The starting design is a nanobody set against a Smr domain-containing protein from the Terrabacteria group.

Target sequence: MHNLNLMGSNHLPSIDLHGMDRDTARILSKEFLEDQYSLGKRAVVIIHGKGKRVLKQEIHEMLKREKIVQDFFIDFFNDGATIVELIEKTKN

Starting nanobody: QVQLVESGGALVQPGGSLRLSCAASGFTFNTGALRWYRQAPGKEREWVAGMIVIFGSTSYEDSVKGRFTISRDDARNTVYLQMNSLKPEDTAVYYCNVDSRGDYWGQGTQVTVSS

Co-folded model of the target and the binder:
């Protein structure tokens, strides 16, 4: 009964990558991050699944390279999801 | 290099209190997730408490809610776990964990609650 949703994360934008191959997941995740950043979001959720860590590793390597990513960490209750913190977008 | 060092573990009587500390070097507690885990003998490591730094939100495992409090002191670069109303079942090695672009663990501090 404990998951990040009780901490307000259920209001965060999310993308679900279950069942996707490595390259598709990376490309769609990157596009998702860029879209949410342009909308001024400060955090998002990437759901990659619990299985063999292939998607998780691919996504985490991509996140390390993205300039709009301030930080990221695994959900407290669901190790199949990564919380991504985005840098603050300057207002215009 | 990131290093996490826990301290404050001790032997206490049931009903007692302890405050655990986790001092960091090579890392500043200003983003990411801060966590405490524990592992009793013969059991798997279990999550106890966590904080998402940018939201300031905290979360706790059911058995410790209302008794344990996670906090941080930016000036001292330290994370705390205040443990009140301790019970024998709280006996474990307690681990500090930081998840910030990667997962980092301390070596643990022993808490023993015994009559």
């Amino acid at each position: 009964m404990h998951n990040l949703n009780l901490m307000g994360s259920n209001h965060l934008p999310s993308i679900d990558l279950h069942g996707m191959d490595r390259d598709t997941a990376r490309i769609l995740s990157k596009e998702f991050l860029e879209d949410q950043y342009s909308l001024g979001k400060r955090a998002v959720v990437i759901i990659h699944g619990k299985g063999k860590r292939v998607l998780k590793q691919e996504i985490h390597e991509m996140l390390k390279r993205e300039k709009i990513v301030q930080d990221f960490f695994i959900d407290f209750f669901n190790d199949g999801a990564t919380i991504v913190e985005l840098i603050e977008k300057t207002k215009n | 290099q990131v290093q996490l060092v826990e301290s404050g573990g001790a032997l206490v009587q049931p009903g007692g209190s302890l405050r655990l500390s986790c001092a960091a070097s090579g890392f500043t507690f200003n983003t990411g997730a801060l966590r405490w885990y524990r592992q009793a003998p013969g059991k798997e490591r279990e999550w106890v408490a966590g904080m998402i730094v940018i939201f300031g939100s905290t979360s706790y495992e059911d058995s410790v809610k209302g008794r344990f409090t996670i906090s941080r002191d930016d000036a001292r670069n330290t994370v705390y776990l205040q443990m009140n109303s301790l019970k024998p079942e709280d006996t474990a090695v307690y681990y500090c964990n930081v998840d910030s672009r990667g997962d980092y663990w301390g070596q643990g501090t022993q808490v023993t609650v015994s009559s």

Residues are numbered sequentially along each chain, with no antibody numbering scheme. The structures and binding outcomes here are all computational predictions, not experimental measurements.

The nanobody sits along the target strand running from Gln70 to Ile74. Binder Thr31, Gly32, Ser100 and Arg101 hydrogen-bond to target Asp71, while binder Arg35 and Asp99 bond to the backbone of target Ile74. Binder Ala33, Trp47 and Ile52 cover an aromatic patch formed by target Phe73, Phe76 and Phe77. Each step mutates the nanobody and is compared with the reference, the best design so far.

## Step 1: Ile54Ala/Phe55Trp

What happens when one CDR2 side chain shrinks and its neighbor grows? With Ile54Ala/Phe55Trp the modelled interface improves, and this becomes the reference. Ile54 packs against target Glu85, which alanine only grazes, while Trp55 keeps phenylalanine's contact with target Ala43. A broader ring may cover that spot better, or less hydrocarbon beside the glutamate may help; the effects are not separated.

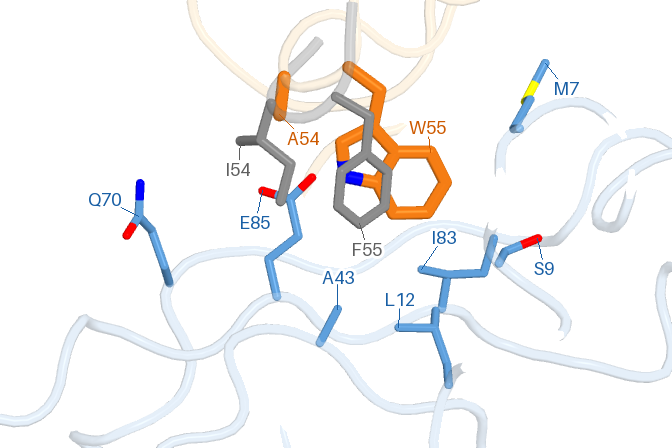
Ile54Ala/Phe55Trp near target Ala43 and Glu85, with old side chains gray, new ones orange and target residues blue. Each close-up shows one of several predicted models, with close polar atoms joined by dashes; a bond that most other predictions lack is treated as absent in the text.

## Step 2: Arg101His

How does histidine compare with arginine in CDR3? Arg101His is disfavored by the calculation. In the reference, Arg101 hydrogen-bonds to the backbone of target Lys64, Val69 and Gln70 and pairs main chain to main chain with Phe72. Histidine holds on only to Asp71, probably being too short to reach the other carbonyls. Binder Thr31 gains packing on target Gln70, without making up the loss.

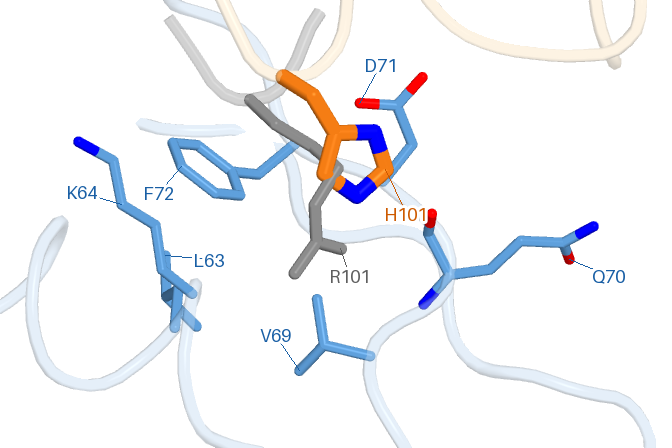
Arg101His beside target Lys64 and Val69 through Phe72.

## Step 3: Gly50Trp

What does a large ring do at the base of CDR2? Gly50Trp is strongly disfavored, and the calculation cannot place the nanobody with confidence. Gly50 only brushes target Phe76, but slight contact need not mean spare room. Tryptophan plausibly takes space that the target's ring needs.

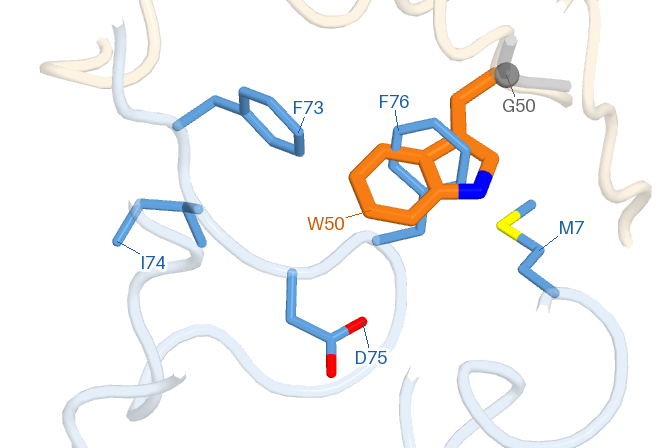
Gly50Trp laid onto the reference pose, near target Phe73 and Phe76.

## Step 4: Phe29Leu/Trp55Leu

What follows from swapping aromatic residues for leucine? The modelled interface deteriorates with Phe29Leu/Trp55Leu. Position 55 leaves target Ala43 for Leu12, and binder Arg101 loses its bond to the target's Lys64 backbone. Neither residue at CDR1 position 29 makes lasting contact, though this mutation could affect the loop's shape and share in the result.

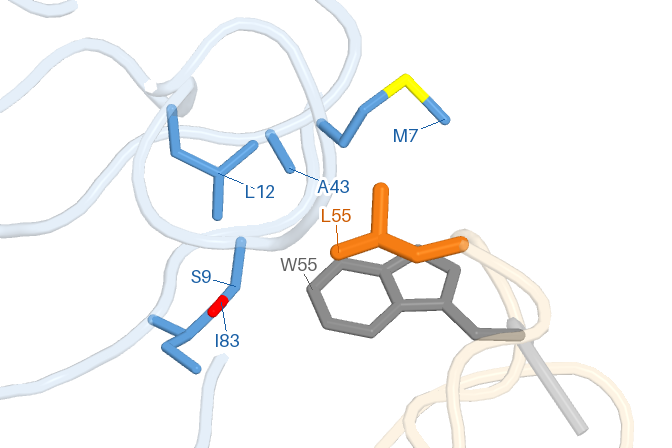
Trp55Leu near target Leu12 and Ala43.

## Step 5: Ser100Arg

How does a positive charge fare next to target Asp71? Ser100Arg is strongly disfavored, leaving no reliable binding arrangement. The small hydroxyl of Ser100 hydrogen-bonds to that aspartate. Arginine offers a complementary charge but is probably too long for such a close approach.

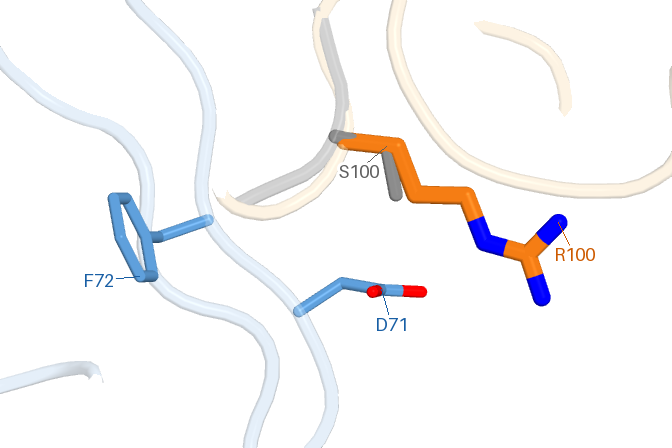
Ser100Arg beside target Asp71 and Phe72.

## Step 6: Arg101Asp

What does reversing the charge at position 101 do? Under Arg101Asp the modelled interface deteriorates sharply, and the docking becomes uncertain. Aspartate cannot donate arginine's hydrogen bonds to backbone carbonyls, and it would put negative charge beside target Asp71. Both could contribute.

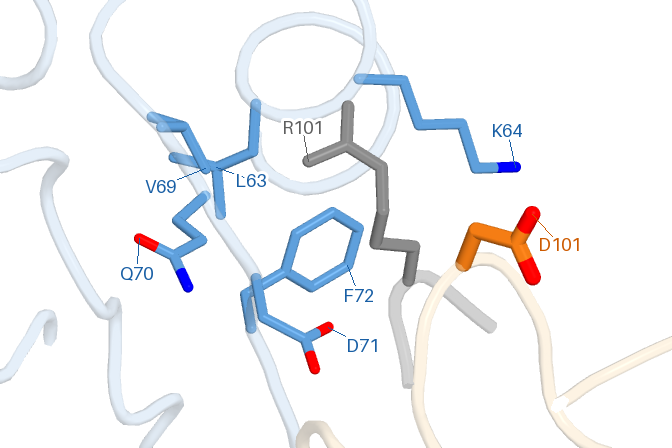
Arg101Asp laid onto the reference pose, near target Lys64, Val69, Gln70 and Asp71.

## Step 7: Ser59Gln

Does a longer polar side chain matter at CDR2 position 59? Ser59Gln leaves the modelled interface essentially unchanged, so the reference keeps serine. Both residues rest against target Phe76 and Phe77, and the amide finds no hydrogen-bond partner on the target.

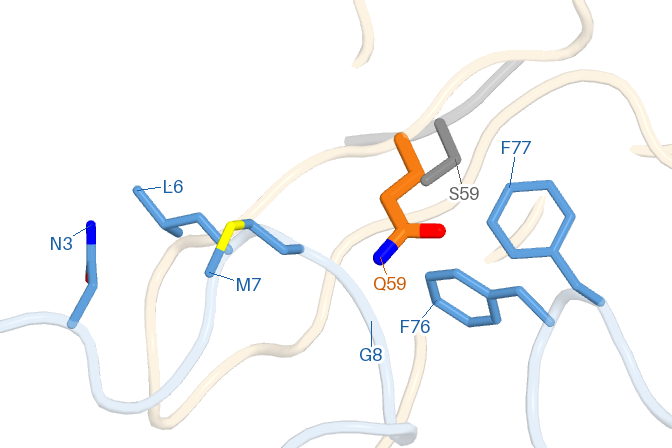
Ser59Gln beside target Phe76 and Phe77.

## Step 8: Trp55Phe/Arg101Gly

What comes of trimming CDR2 and CDR3 together? Trp55Phe/Arg101Gly is heavily disfavored, with no dependable placement on the target. Glycine removes the side chain that reaches the target backbone at Lys64, Val69 and Gln70. Since the starting design docks with Phe55 against target Ala43, losing arginine is the likelier cause, although this pair does not isolate it.

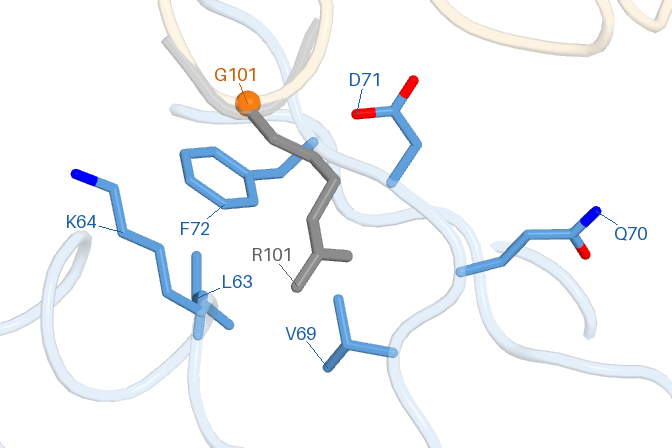
Arg101Gly near target Lys64 and Val69 through Phe72.

## Step 9: Gly32Tyr

How does CDR1 respond to an added aromatic ring? The modelled interface deteriorates greatly with Gly32Tyr, and no convincing complex emerges. Gly32 bonds to target Asp71 through its backbone, which brings the chains close. A side chain here may force them apart or distort the loop.

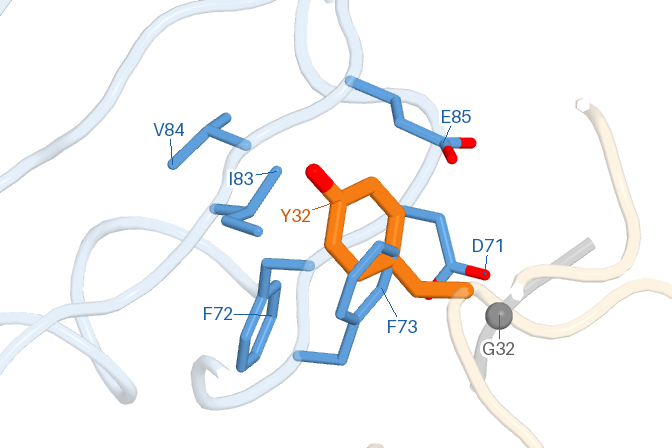
Gly32Tyr laid onto the reference pose, near target Asp71, Phe73 and Glu85.

## Step 10: Ser59Arg/Asp99Glu

What do longer, charged side chains do around the aromatic patch? Ser59Arg/Asp99Glu is disfavored by the calculation. Arg59 keeps target Phe77 but gives up Phe76. Glu99 retains aspartate's packing on target Phe73 and its bond to the Ile74 backbone, and now packs on Ile74 too, while binder Trp55 picks up target Ile83. The lost Phe76 contact may matter, but the contacts alone do not explain the decline.

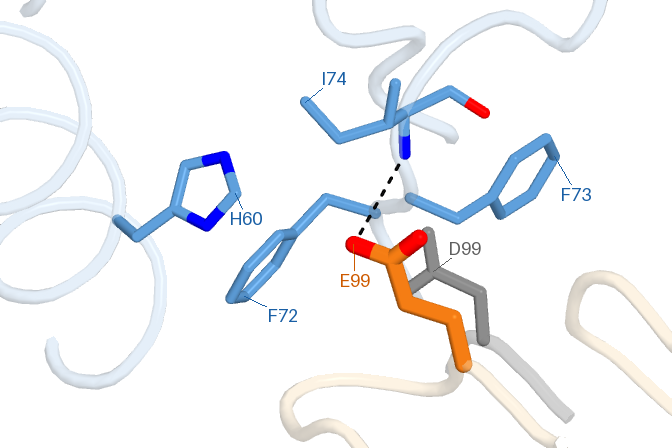
Asp99Glu beside target Phe73 and Ile74.

## Step 11: Ile52Lys/Ala54Phe

What is the effect of a lysine and a phenylalanine in CDR2? The calculation favors Ile52Lys/Ala54Phe, which becomes the reference. Lys52 loses isoleucine's contact with target Met7 but stays on Phe73 and Phe76, where its hydrocarbon stem and positive tip could both suit the rings. Where Ala54 only skims target Glu85, Phe54 packs against Arg42 and Gln70, whose flat end groups are good partners for a ring. Binder Thr31 also gains packing on Gln70. Neither mutation can be credited alone.

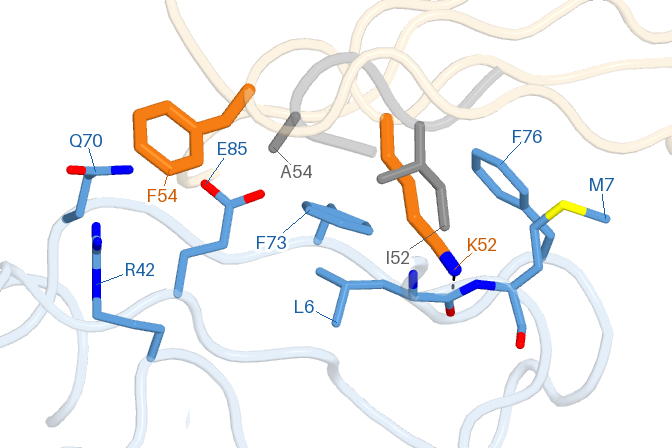
Ile52Lys/Ala54Phe among target Arg42, Gln70, Phe73 and Phe76.

## Step 12: Arg35Lys

Does it matter which basic residue occupies position 35, at the end of CDR1? With Arg35Lys the modelled interface improves, and the mutation is carried forward. Lysine, like arginine, bonds to the target's Ile74 backbone and packs on Phe76. Its smaller tip may fit more comfortably, but the unchanged contacts do not reveal the reason.

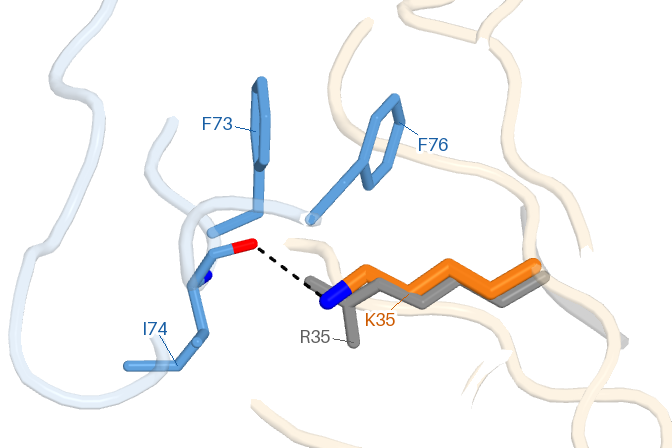
Arg35Lys beside target Ile74 and Phe76.

## Step 13: Thr31Arg/Gly50Met

How do longer side chains fare at positions 31 and 50? Thr31Arg/Gly50Met is strongly disfavored, and the nanobody's position becomes unreliable. Arginine replaces a compact threonine that packs on target Gln70 and hydrogen-bonds to Asp71, while methionine adds bulk by target Phe76. Either could be responsible.

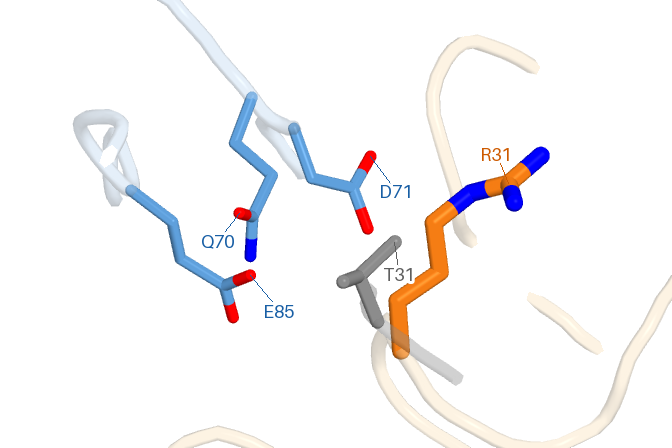
Thr31Arg near target Gln70, Asp71 and Glu85.

## Step 14: Gly50Ala

What difference does a single methyl group make at position 50? Gly50Ala makes the modelled interface deteriorate severely, leaving no trustworthy docking. Every variant with a side chain here shares this outcome. That suggests glycine is needed, either to leave room for target Phe76 or to preserve the nanobody's local shape.

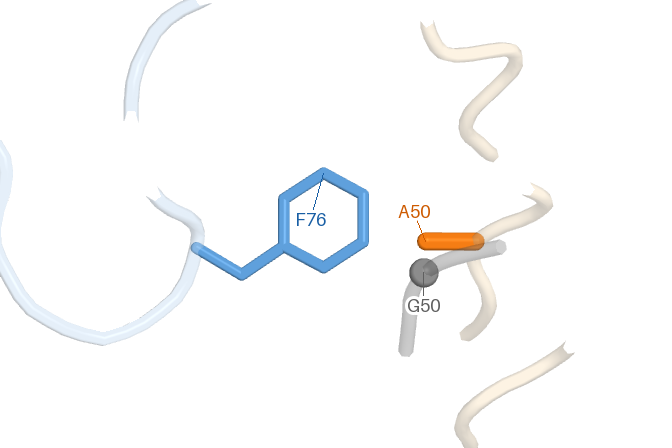
Gly50Ala beside target Phe76.

## Step 15: Gly32Pro

What does a rigid residue do in CDR1? Gly32Pro is heavily disfavored, and the calculation settles on no credible complex. Proline lacks a backbone NH, so it probably cannot reproduce glycine's bond to target Asp71. Like tyrosine, it also adds bulk and restricts the backbone, which may explain both results.

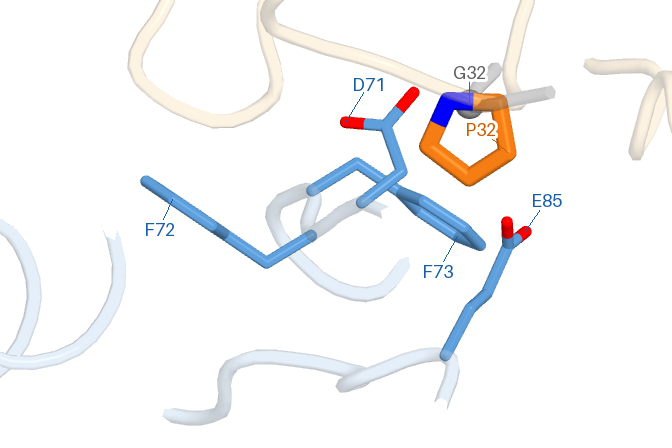
Gly32Pro laid onto the reference pose, near target Asp71 and Phe73.

## Step 16: Ser100Tyr/Arg101Phe

How does an aromatic CDR3 tip compare with a polar one? The modelled interface deteriorates drastically under Ser100Tyr/Arg101Phe, with no secure placement. The pair removes serine's close hydroxyl at target Asp71 and arginine's reach to the target backbone. Large rings seem poorly matched to these hydrogen-bond acceptors, though their separate effects are unknown.

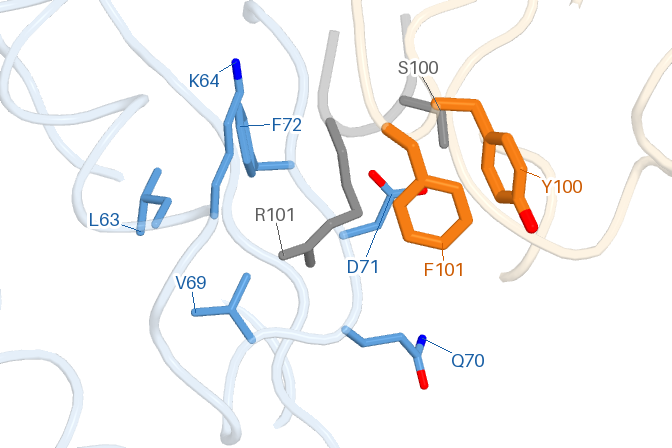
Ser100Tyr/Arg101Phe laid onto the reference pose, near target Lys64 and Val69 through Phe72.

## Step 17: Phe54Lys/Asp99Asn

What happens when a positive charge is added and a negative one removed? Phe54Lys/Asp99Asn is disfavored by the calculation. Lys54 hydrogen-bonds to target Gln70 and packs on Glu85, but brings like charge close to Arg42, where phenylalanine packs. Binder Trp55 also loses its contact with Arg42. Asn99 keeps aspartate's contacts with target Phe73 and Ile74, so repulsion is a plausible cause, though the lost charge at 99 may count too.

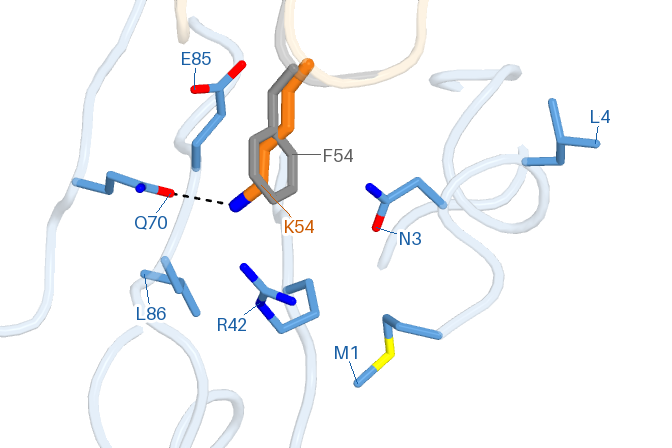
Phe54Lys near target Arg42, Gln70 and Glu85.

## What this target wants

The best design overall is the reference from step 12, carrying Arg35Lys/Ile52Lys/Ile54Phe/Phe55Trp relative to the start. Its modelled interface is greatly improved and is predicted with confidence.

Final nanobody: QVQLVESGGALVQPGGSLRLSCAASGFTFNTGALKWYRQAPGKEREWVAGMKVFWGSTSYEDSVKGRFTISRDDARNTVYLQMNSLKPEDTAVYYCNVDSRGDYWGQGTQVTVSS

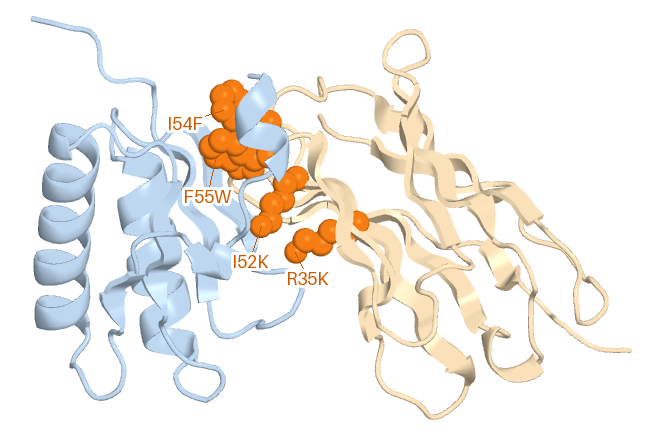
The final complex, with the target pale blue, the nanobody pale orange and side chains that differ from the start shown as orange spheres.

Along the target strand, the predictions favor small residues around Asp71 (binder Thr31, Gly32 and Ser100) and the long hydrogen-bond donor Arg101 reaching the backbone of target Lys64, Val69 and Gln70. At the target's Ile74 backbone they favor binder Lys35 over arginine, alongside Asp99, whose replacements appear only in pairs.

Over target Phe73, Phe76 and Phe77, the favored design packs Ala33, Trp47 and Lys52, keeps glycine at 50, and has serine at 59, where glutamine is also tolerated. Near target Arg42, Ala43 and Gln70 it presents the aromatic rings of Phe54 and Trp55, each introduced together with another mutation.

The predictions argue against any side chain at binder positions 32 and 50, bulk at 100 and replacement of Arg101. More tentatively, they advise against positive charge at 54, next to target Arg42.